Mutating an antibody Fv against an Omnitrophota cytoplasmic protein

The antibody covers a helical face rich in charged side chains, together with neighbouring loops and the edge of a strand. This surface belongs to the target, a cytoplasmic protein from unclassified Candidatus Omnitrophota.

Target sequence: MVIGTLQLELRFHKPRSLKEKRVLLKSLTARIRKQFNVSIAELDGMDVWQRSRVAIAAVGRGRSSVNRNLDYVLDFIHEERQIEITKQQMELL

Starting Fv: VH: EVKLVESGGGLGQPGGSLRLSCATSGFSLHFRMMNWARQPPGKALEWLGFILNPAMGGTTEYSASVKGRFTISRDNSQGILYLQMNTLRAEDSATYYCARFAGATGDYWGQGTSVTVSS VL: DVLMTQTPLSLPVSLGDQASISCRFSQSLTGADGKPFLEWYLQKSGQSPKLLIYKVSNRFSGVPDRFSGSGSGTDFTLKISRVEAEDLGVYYCFQAFDDDDTFGGGTKLEIK

Computed backbone of the complex, before any changes:
């Protein structure tokens, strides 16, 4: 059993309110959960609309499947034009 | 734009060695798992091995056909992926590809470099 | 030791036909994740492989909706609802379930 994590710092370019950010982030996380078997949570920035810090965790049988799953999530987030990834950190637990 | 360019192919001799390079650009190699594959003339694609990114331990795995003979390595600062091919055999003759198999936007293959091992 | 079998090896069709390509495994790929890393590629003559489907059923960007992937457990299928000339080439399934990734043997889709 292998567990990997991906932490991201995100910057939001279009939202102009906390409500707009929360709608965008909720939509993103729902789509990620639908397409990928991962856990995702907001860790920081819940009270500002300009940024967020999120964590993603994946579990798998092998290191390659965990690495690939987290890489796919990363690429999926990169396609979101309203969101910029400003920092990323991937770890094997 | 992600780009992968293989080089270092050519004529090898049985029992000899060749080192292939894969120049990467448009992404940080440090953060990505990478793969090598090959295709003999007129035959199916064959996966050869991967190297994990350093955060995932940086380890390698190989197909049984090349394990013990081939070694994958990387220079993350220069963005270059390597395949060291030792103890060459005639059946190693193929077009060799480096690839990033990462996700909805991210599957990228180089154009390939040809290796011919004289029988 | 997970054995992987792709069938058929050759698939002659007429344009407009439906085509179906199978990839089967000796062990189930479906664990707690209902969508394992099973991918489909098309390789046209003289080109690098191009991704069509990832995670069993997700179409890669720009892939026409006549392509669909499905399956679970040991059996996975790529379907083309109406074959067009641009669809000709060799199709590969690919799995990354364990640390020993594997391509299928290929299926040549060709005009009969």
């Amino acid at each position: 059993m292998v567990i990997g994590t991906l932490q991201l710092e995100l910057r939001f370019h279009k939202p102009r309110s906390l409500k707009e950010k929360r709608v965008l982030l909720k939509s993103l996380t729902a789509r990620i959960r639908k397409q990928f078997n991962v856990s995702i949570a907001e860790l920081d920035g819940m009270d500002v609309w300009q940024r967020s810090r999120v964590a993603i965790a994946a579990v798998g049988r092998g290191r390659s499947s965990v690495n690939r799953n987290l890489d796919y999530v990363l690429d999926f987030i990169h396609e979101e034009r309203q969101i910029e990834i400003t920092k990323q950190q991937m770890e094997l637990l | 734009e992600v780009k992968l360019v293989e080089s270092g192919g050519g004529l090898g001799q049985p029992g000899g060695s060749l080192r292939l390079s894969c120049a990467t650009s448009g992404f940080s190699l440090h953060f990505r798992m990478m793969n090598w594959a090959r295709q003999p003339p007129g035959k199916a694609l064959e996966w050869l091995g991967f190297i994990l990114n350093p955060a995932m331990g940086g380890t390698t795995e190989y197909s049984a056909s090349v394990k013990g003979r081939f070694t994958i390595s990387r220079d993350n600062s220069q963005g270059i992926l390597y395949l060291q091919m030792n103890t060459l055999r005639a059946e190693d003759s193929a077009t060799y590809y480096c690839a990033r198999f990462a996700g909805a936007t991210g599957d990228y293959w180089g154009q390939g470099t040809s290796v011919t091992v004289s029988s | 030791d997970v054995l992987m079998t792709q069938t058929p090896l050759s698939l002659p069709v007429s344009l407009g036909d439906q085509a179906s390509i199978s990839c089967r495994f000796s062990q189930s790929l479906t664990g707690a994740d209902g969508k394992p890393f099973l991918e489909w590629y098309l390789q046209k003559s003289g080109q690098s492989p191009k991704l069509l489907i990832y995670k069993v059923s997700n179409r890669f960007s720009g892939v026409p909706d006549r392509f669909s992937g499905s399956g679970s457990g040991t059996d996975f299928t790529l379907k083309i609802s109406r074959v067009e000339a641009e669809d000709l080439g060799v199709y590969y399934c690919f799995q990354a379930f364990d640390d020993d990734d594997t391509f299928g043997g290929g299926t040549k889709l060709e005009i009969k």

Nothing here comes from a binding measurement; every structure and effect is predicted. Residues are numbered sequentially along each chain, not by an antibody scheme. Each mutant is built on the template, the best design so far.

At the start, acidic light-chain residues meet target Arg61 and Arg68, heavy-chain arginines meet target Asp75, and CDR-H2 reaches the target strand at Met90 and Leu92.

The first mutant combines heavy-chain R32W with light-chain F94G, and the pair is predicted to hurt binding. Heavy-chain Arg32 lies against target Asp71 and forms a salt bridge with Asp75. Tryptophan keeps Asp71 and reaches Leu74 but cannot pair charges. Glycine removes light-chain Phe94's faint contact with target Arg68. Either loss could be responsible.

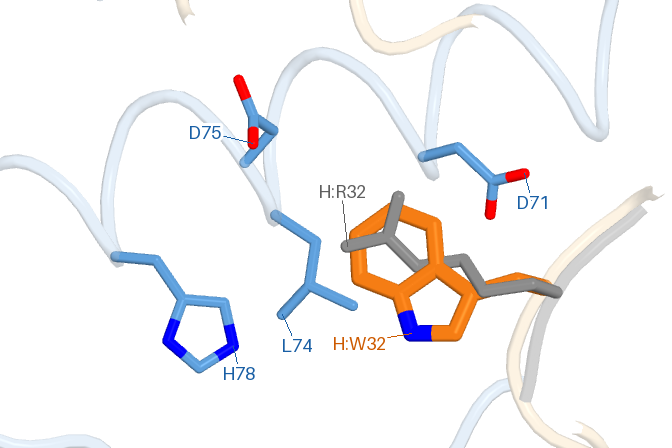
Heavy-chain R32W, with the old side chain gray, the new one orange, and target Asp71, Leu74, Asp75 and His78 blue. The close-ups each come from a single predicted structure, whose polar contacts are dashed; some don't hold up in repeat predictions, and the text doesn't count them.

Applied to the template, heavy-chain M33L disfavors modelled binding. Methionine spans target Ser64, Asn67 and Arg68, whereas leucine loses Arg68. The shorter, branched side chain probably cannot follow the helix as the flexible methionine does.

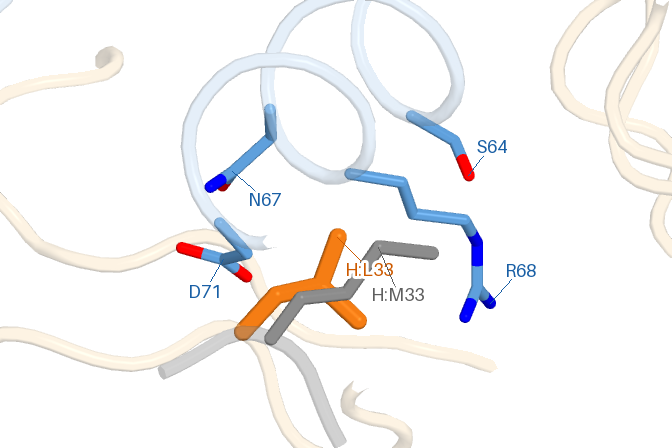
Heavy-chain M33L beside target Ser64, Asn67, Arg68 and Asp71.

Heavy-chain R32Y renders the antibody less sticky toward the target in the prediction. Tyrosine finds no stable contact, giving up both the packing against target Asp71 and the salt bridge to Asp75. This acidic stretch of helix appears to prefer a positive charge to an aromatic ring.

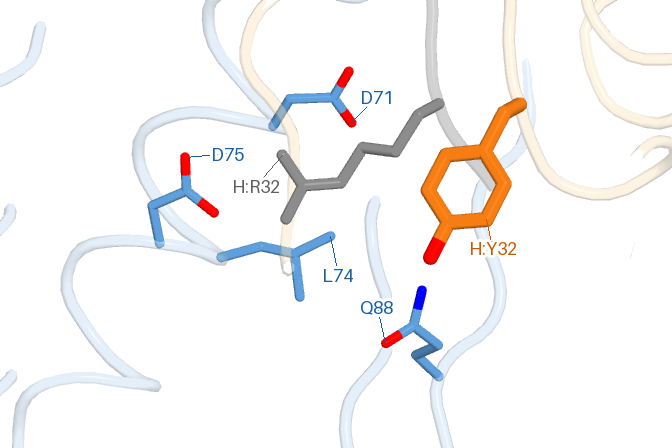
Heavy-chain R32Y with target Asp71, Leu74, Asp75 and Gln88.

Under heavy-chain F101Q, computed binding is better. Phenylalanine in CDR-H3 simply rests against target Arg68. Glutamine keeps that contact, hydrogen-bonds to the Arg68 backbone and reaches target Tyr72. Heavy-chain Asn35 also gains a hydrogen bond to Arg68, although light-chain Phe37 loses some packing. An amide plausibly suits this polar spot because it can both pack and bond. This mutant becomes the template.

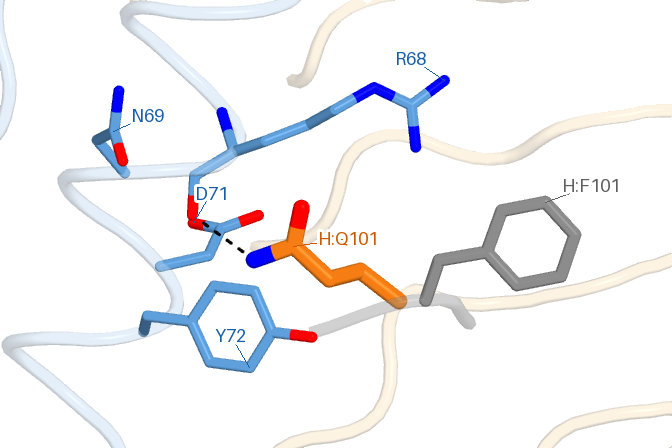
Heavy-chain F101Q among target Arg68, Asn69, Asp71 and Tyr72.

With light-chain N58T, predicted binding stays about level with the template. Asparagine in CDR-L2 only grazes target Gln35, while threonine settles against it. The added contact seems worth little by itself, and the template is unchanged.

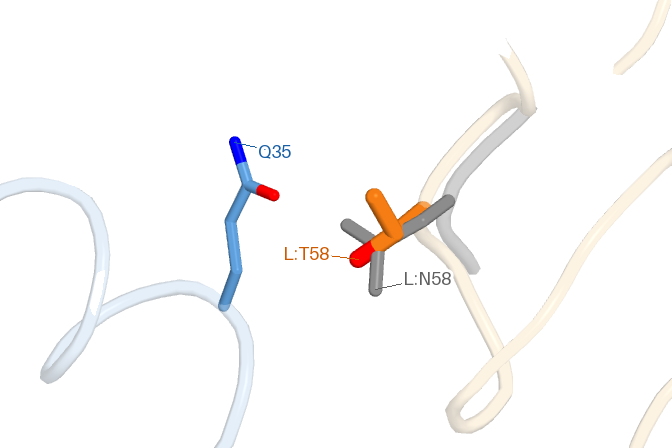
Light-chain N58T next to target Gln35.

Light-chain D98M is unfavorable for modelled binding. The CDR-L3 aspartate both touches target Arg61 and forms a salt bridge with it; methionine keeps only the touch. Light-chain Tyr54 also loses its hydrogen bond to target Gln35. Nonpolar packing is apparently a poor substitute for charge pairing at this target loop.

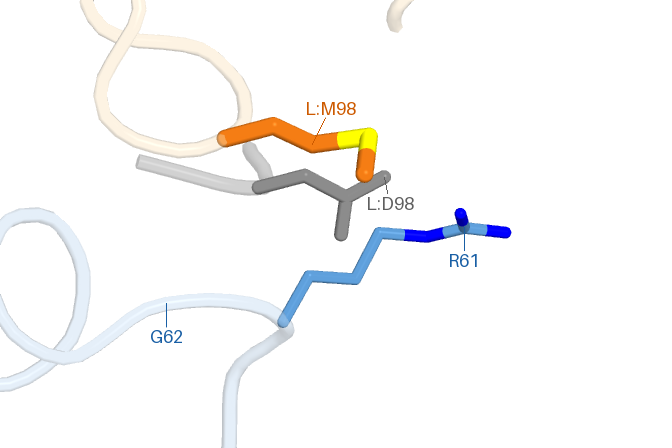
Light-chain D98M with target Arg61 and Gly62.

Next is light-chain K35D, which is expected to hurt binding. The CDR-L1 lysine merely brushes target Lys34 and Gln35, and aspartate makes no lasting contact, so direct contacts explain little. The cost may be indirect: heavy-chain Asn53 loses its backbone hydrogen bond to target Asn67, and heavy-chain Gln101 leaves target Tyr72.

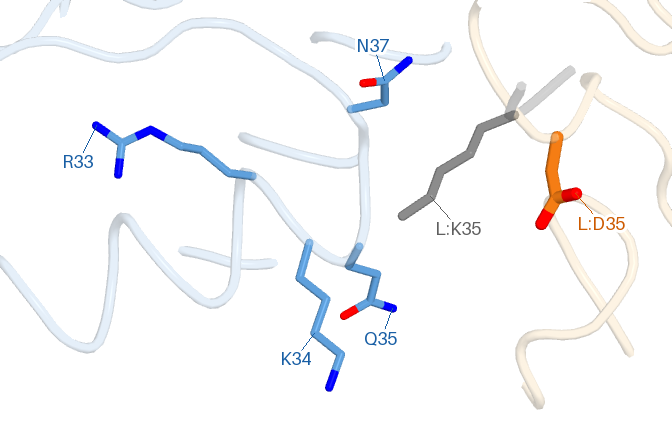
Light-chain K35D near target Arg33, Lys34, Gln35 and Asn37.

Placed on the template, heavy-chain M56F disfavors predicted binding. The CDR-H2 methionine lies across target Asn67, Met90, Glu91 and Leu92. Phenylalanine keeps them all and adds Leu70, but the salt bridge from heavy-chain Glu61 to target Arg63 disappears. The rigid ring may shift how the antibody sits, outweighing the extra local packing.

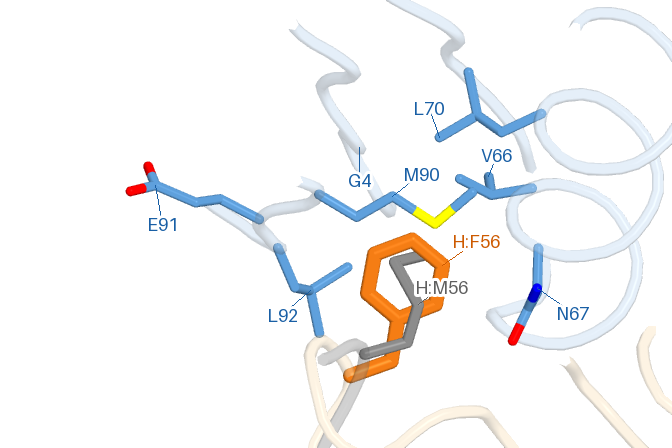
Heavy-chain M56F with target Asn67, Leu70, Met90, Glu91 and Leu92.

Together, light-chain Y54H and N58T make the antibody stickier in the model. The framework tyrosine hydrogen-bonds to target Gln35 and contacts Phe36 and Tyr72. The smaller histidine keeps only Phe36, while light-chain Thr58 rests on Gln35. Farther away, heavy-chain Ala55 gains a backbone hydrogen bond with target Leu92, and heavy-chain Thr59 and Glu61 release target Arg63. Since N58T alone is neutral, the gain likely comes from His54 or from the combination. Both mutations enter the template.

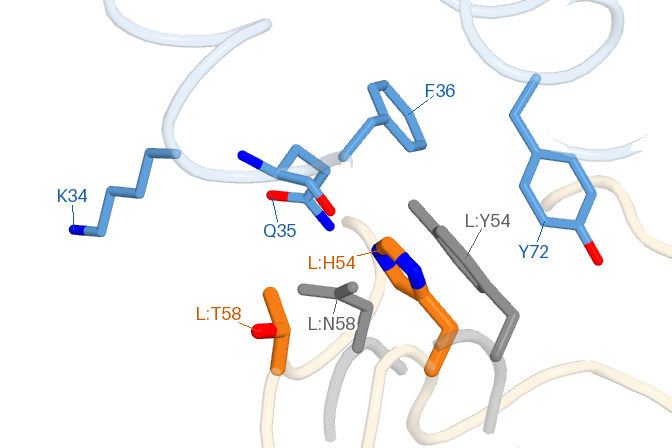
Light-chain Y54H and N58T with target Lys34, Gln35, Phe36 and Tyr72.

Under light-chain F94L, predicted binding is far worse. In this template the CDR-L3 phenylalanine lies against target Arg68, which leucine hardly reaches. An aromatic face is a good partner for arginine's flat, charged group, and losing it may unsettle the wider interface: heavy-chain backbone hydrogen bonds to target Asn67 and Leu92 also go.

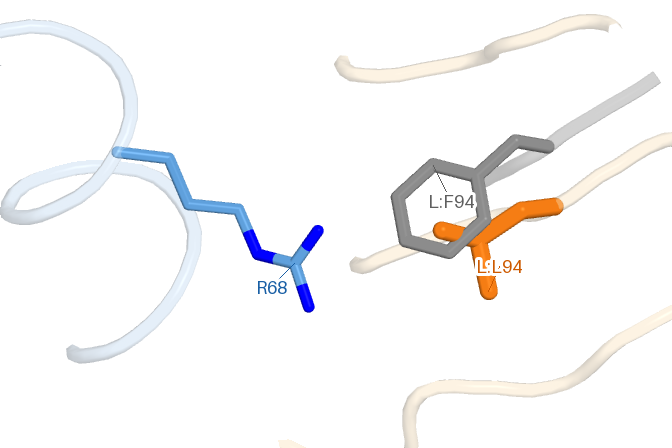
Light-chain F94L beside target Arg68.

For light-chain F94A, computed binding deteriorates sharply relative to the template. Alanine loses the ring's contact with target Arg68, and heavy-chain Asn35 no longer hydrogen-bonds to that arginine. This supports the idea that the ring helps organize the site around Arg68.

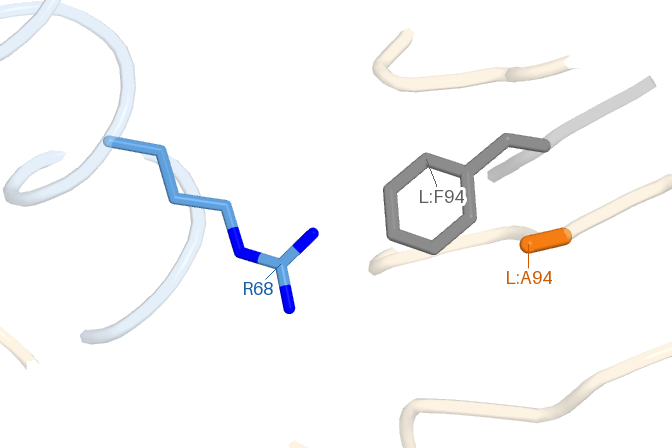
Light-chain F94A with target Arg68.

Heavy-chain R32N is strongly unfavorable for predicted binding. Short, neutral asparagine only skims target Asp71 and loses the salt bridge to Asp75. With both a ring and a small amide falling short, this CDR-H1 position seems to need arginine's reach and charge.

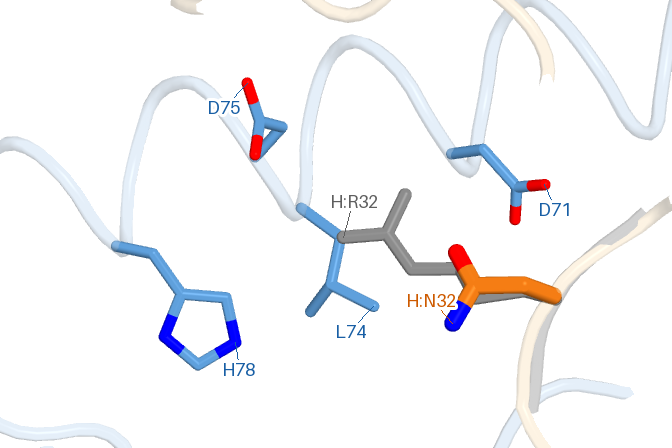
Heavy-chain R32N near target Asp71, Leu74, Asp75 and His78.

Consider heavy-chain M33L with light-chain D99F, a pair predicted to hurt binding greatly. In the template, the methionine lies along the target helix and the aspartate hydrogen-bonds to the backbone of target Arg63 and Ser64. The mutant cannot be placed reliably, so its contacts are unknown. M33L is already costly alone on an earlier template, and a phenyl ring, unable to replace those hydrogen bonds, may add to the damage.

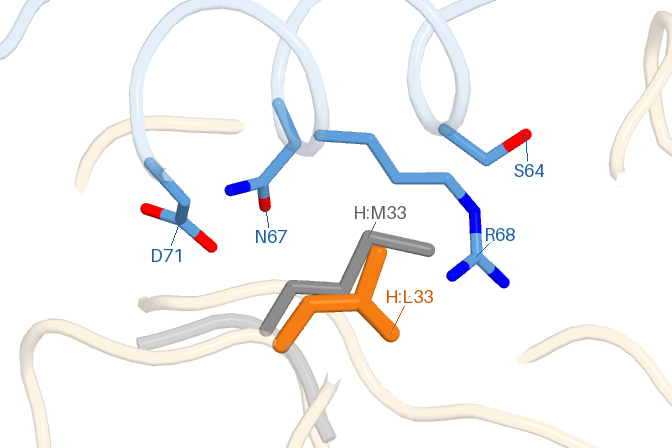
Heavy-chain M33L with target Ser64, Asn67, Arg68 and Asp71.

Applied to the template, heavy-chain A55G favors modelled binding. Alanine's contact with target Met90 goes, but the backbone hydrogen bond with Leu92 stays, and heavy-chain Asn53 now meets Met90. Glycine's backbone freedom may let CDR-H2 fit the strand more comfortably. The mutation is carried forward.

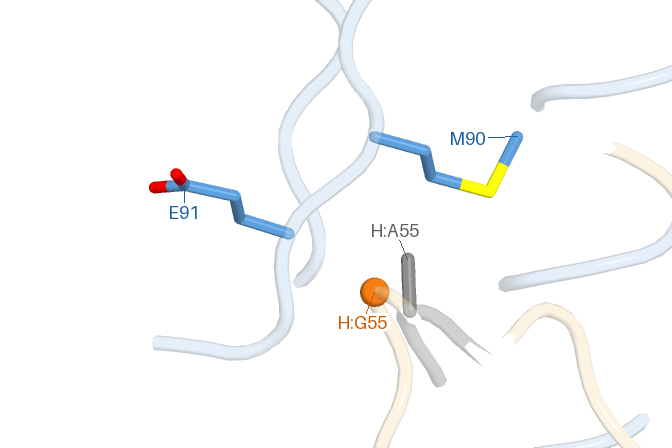
Heavy-chain A55G beside target Met90 and Glu91.

Heavy-chain M56Y and A102W leave the antibody far less sticky in the prediction. Compared with methionine, tyrosine trades target Val66 for Leu70 and Glu91. Tryptophan presses on target Tyr72, where alanine only grazes Tyr72 and Asp75. The backbone hydrogen bond between heavy-chain Gly55 and target Leu92 is lost. Added bulk may displace the loop, though neither mutation can be singled out.

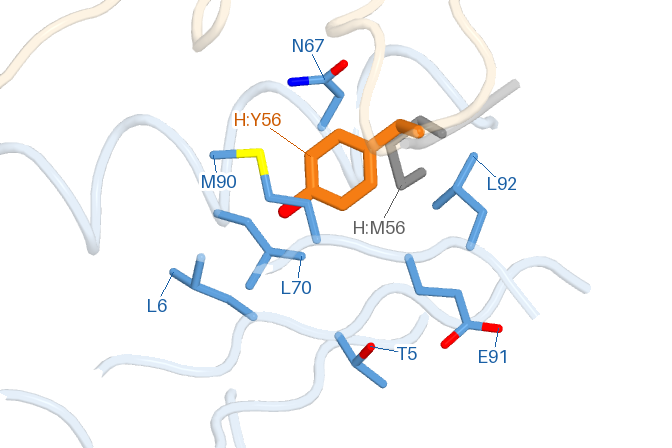
Heavy-chain M56Y with target Asn67, Leu70, Met90, Glu91 and Leu92.

Under heavy-chain G55W and G103N, computed binding is worse. Tryptophan keeps the backbone bond to target Leu92 and takes over Met90 from heavy-chain Asn53. The new CDR-H3 asparagine, like the glycine before it, scarcely meets the target. The result fits a preference for glycine at heavy-chain position 55, but either mutation could carry the cost.

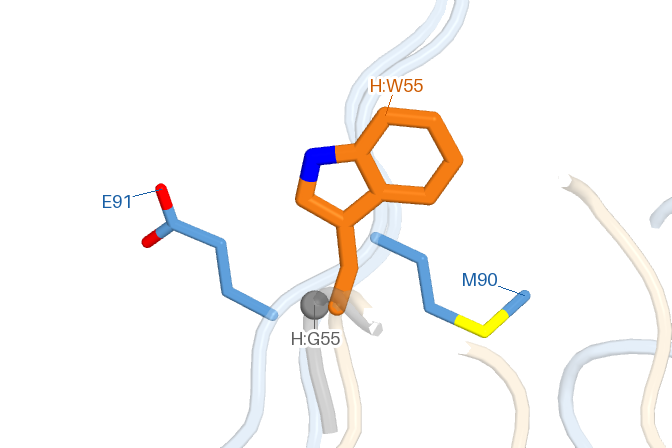
Heavy-chain G55W next to target Met90 and Glu91.

With heavy-chain M33T, predicted binding deteriorates steeply. No trustworthy arrangement of the complex emerges, so threonine's contacts cannot be read. Its short, branched side chain presumably cannot reproduce methionine's reach across target Ser64, Asn67 and Arg68.

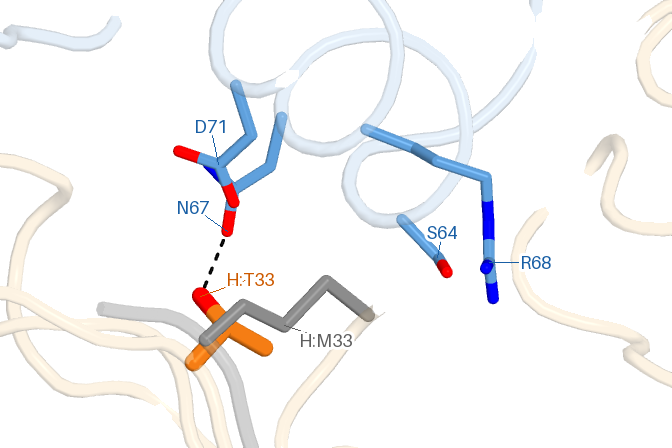
Heavy-chain M33T near target Ser64, Asn67, Arg68 and Asp71.

Light-chain F94I is strongly unfavorable for modelled binding. Isoleucine loses phenylalanine's contact with target Arg68, and a new contact between light-chain Ala96 and that arginine does not compensate. As with leucine and alanine, hydrophobicity without the ring appears insufficient.

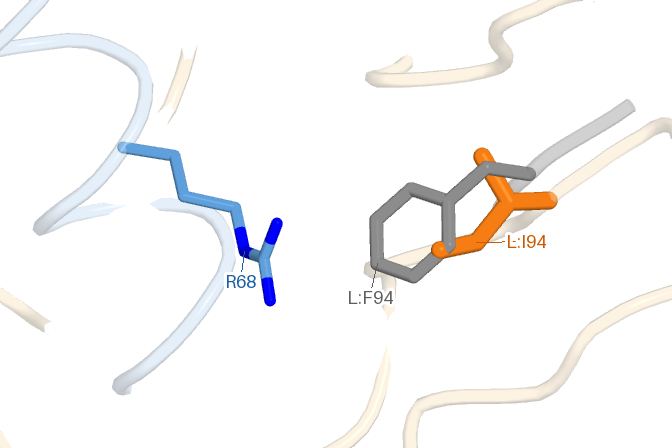
Light-chain F94I beside target Arg68.

The best design overall carries heavy-chain A55G and F101Q with light-chain Y54H and N58T, and is predicted to bind far better than the start.

Final Fv: VH: EVKLVESGGGLGQPGGSLRLSCATSGFSLHFRMMNWARQPPGKALEWLGFILNPGMGGTTEYSASVKGRFTISRDNSQGILYLQMNTLRAEDSATYYCARQAGATGDYWGQGTSVTVSS VL: DVLMTQTPLSLPVSLGDQASISCRFSQSLTGADGKPFLEWYLQKSGQSPKLLIHKVSTRFSGVPDRFSGSGSGTDFTLKISRVEAEDLGVYYCFQAFDDDDTFGGGTKLEIK

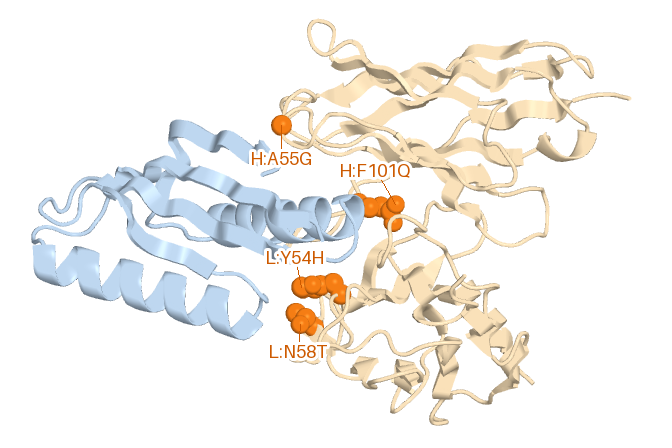
The whole final complex, with the target pale blue, the antibody pale orange and the side chains that differ from the start as orange spheres.

The predictions favor a binder that surrounds target Arg68 and matches the charges on either side. Around Arg68, that means an aromatic ring at light-chain Phe94, an acid at light-chain Asp101, an amide at heavy-chain Asn35 and a long, flexible side chain at heavy-chain Met33. Heavy-chain Arg32 and Arg100 answer target Asp75, light-chain Asp98 answers target Arg61, and light-chain Asp99 holds the backbone at the start of the target helix.

At the target strand, the predictions favor heavy-chain Gly55, bonded through its backbone to Leu92, beside a pliable heavy-chain Met56. They also favor heavy-chain Gln101 and light-chain His54 with Thr58, although these keep no steady target contact in the final model and may act indirectly. They disfavor neutralizing heavy-chain Arg32 or light-chain Asp98, making light-chain Lys35 acidic, shortening heavy-chain Met33, removing the ring of light-chain Phe94, and crowding the tip of CDR-H2 with aromatics, even when those touch more of the target.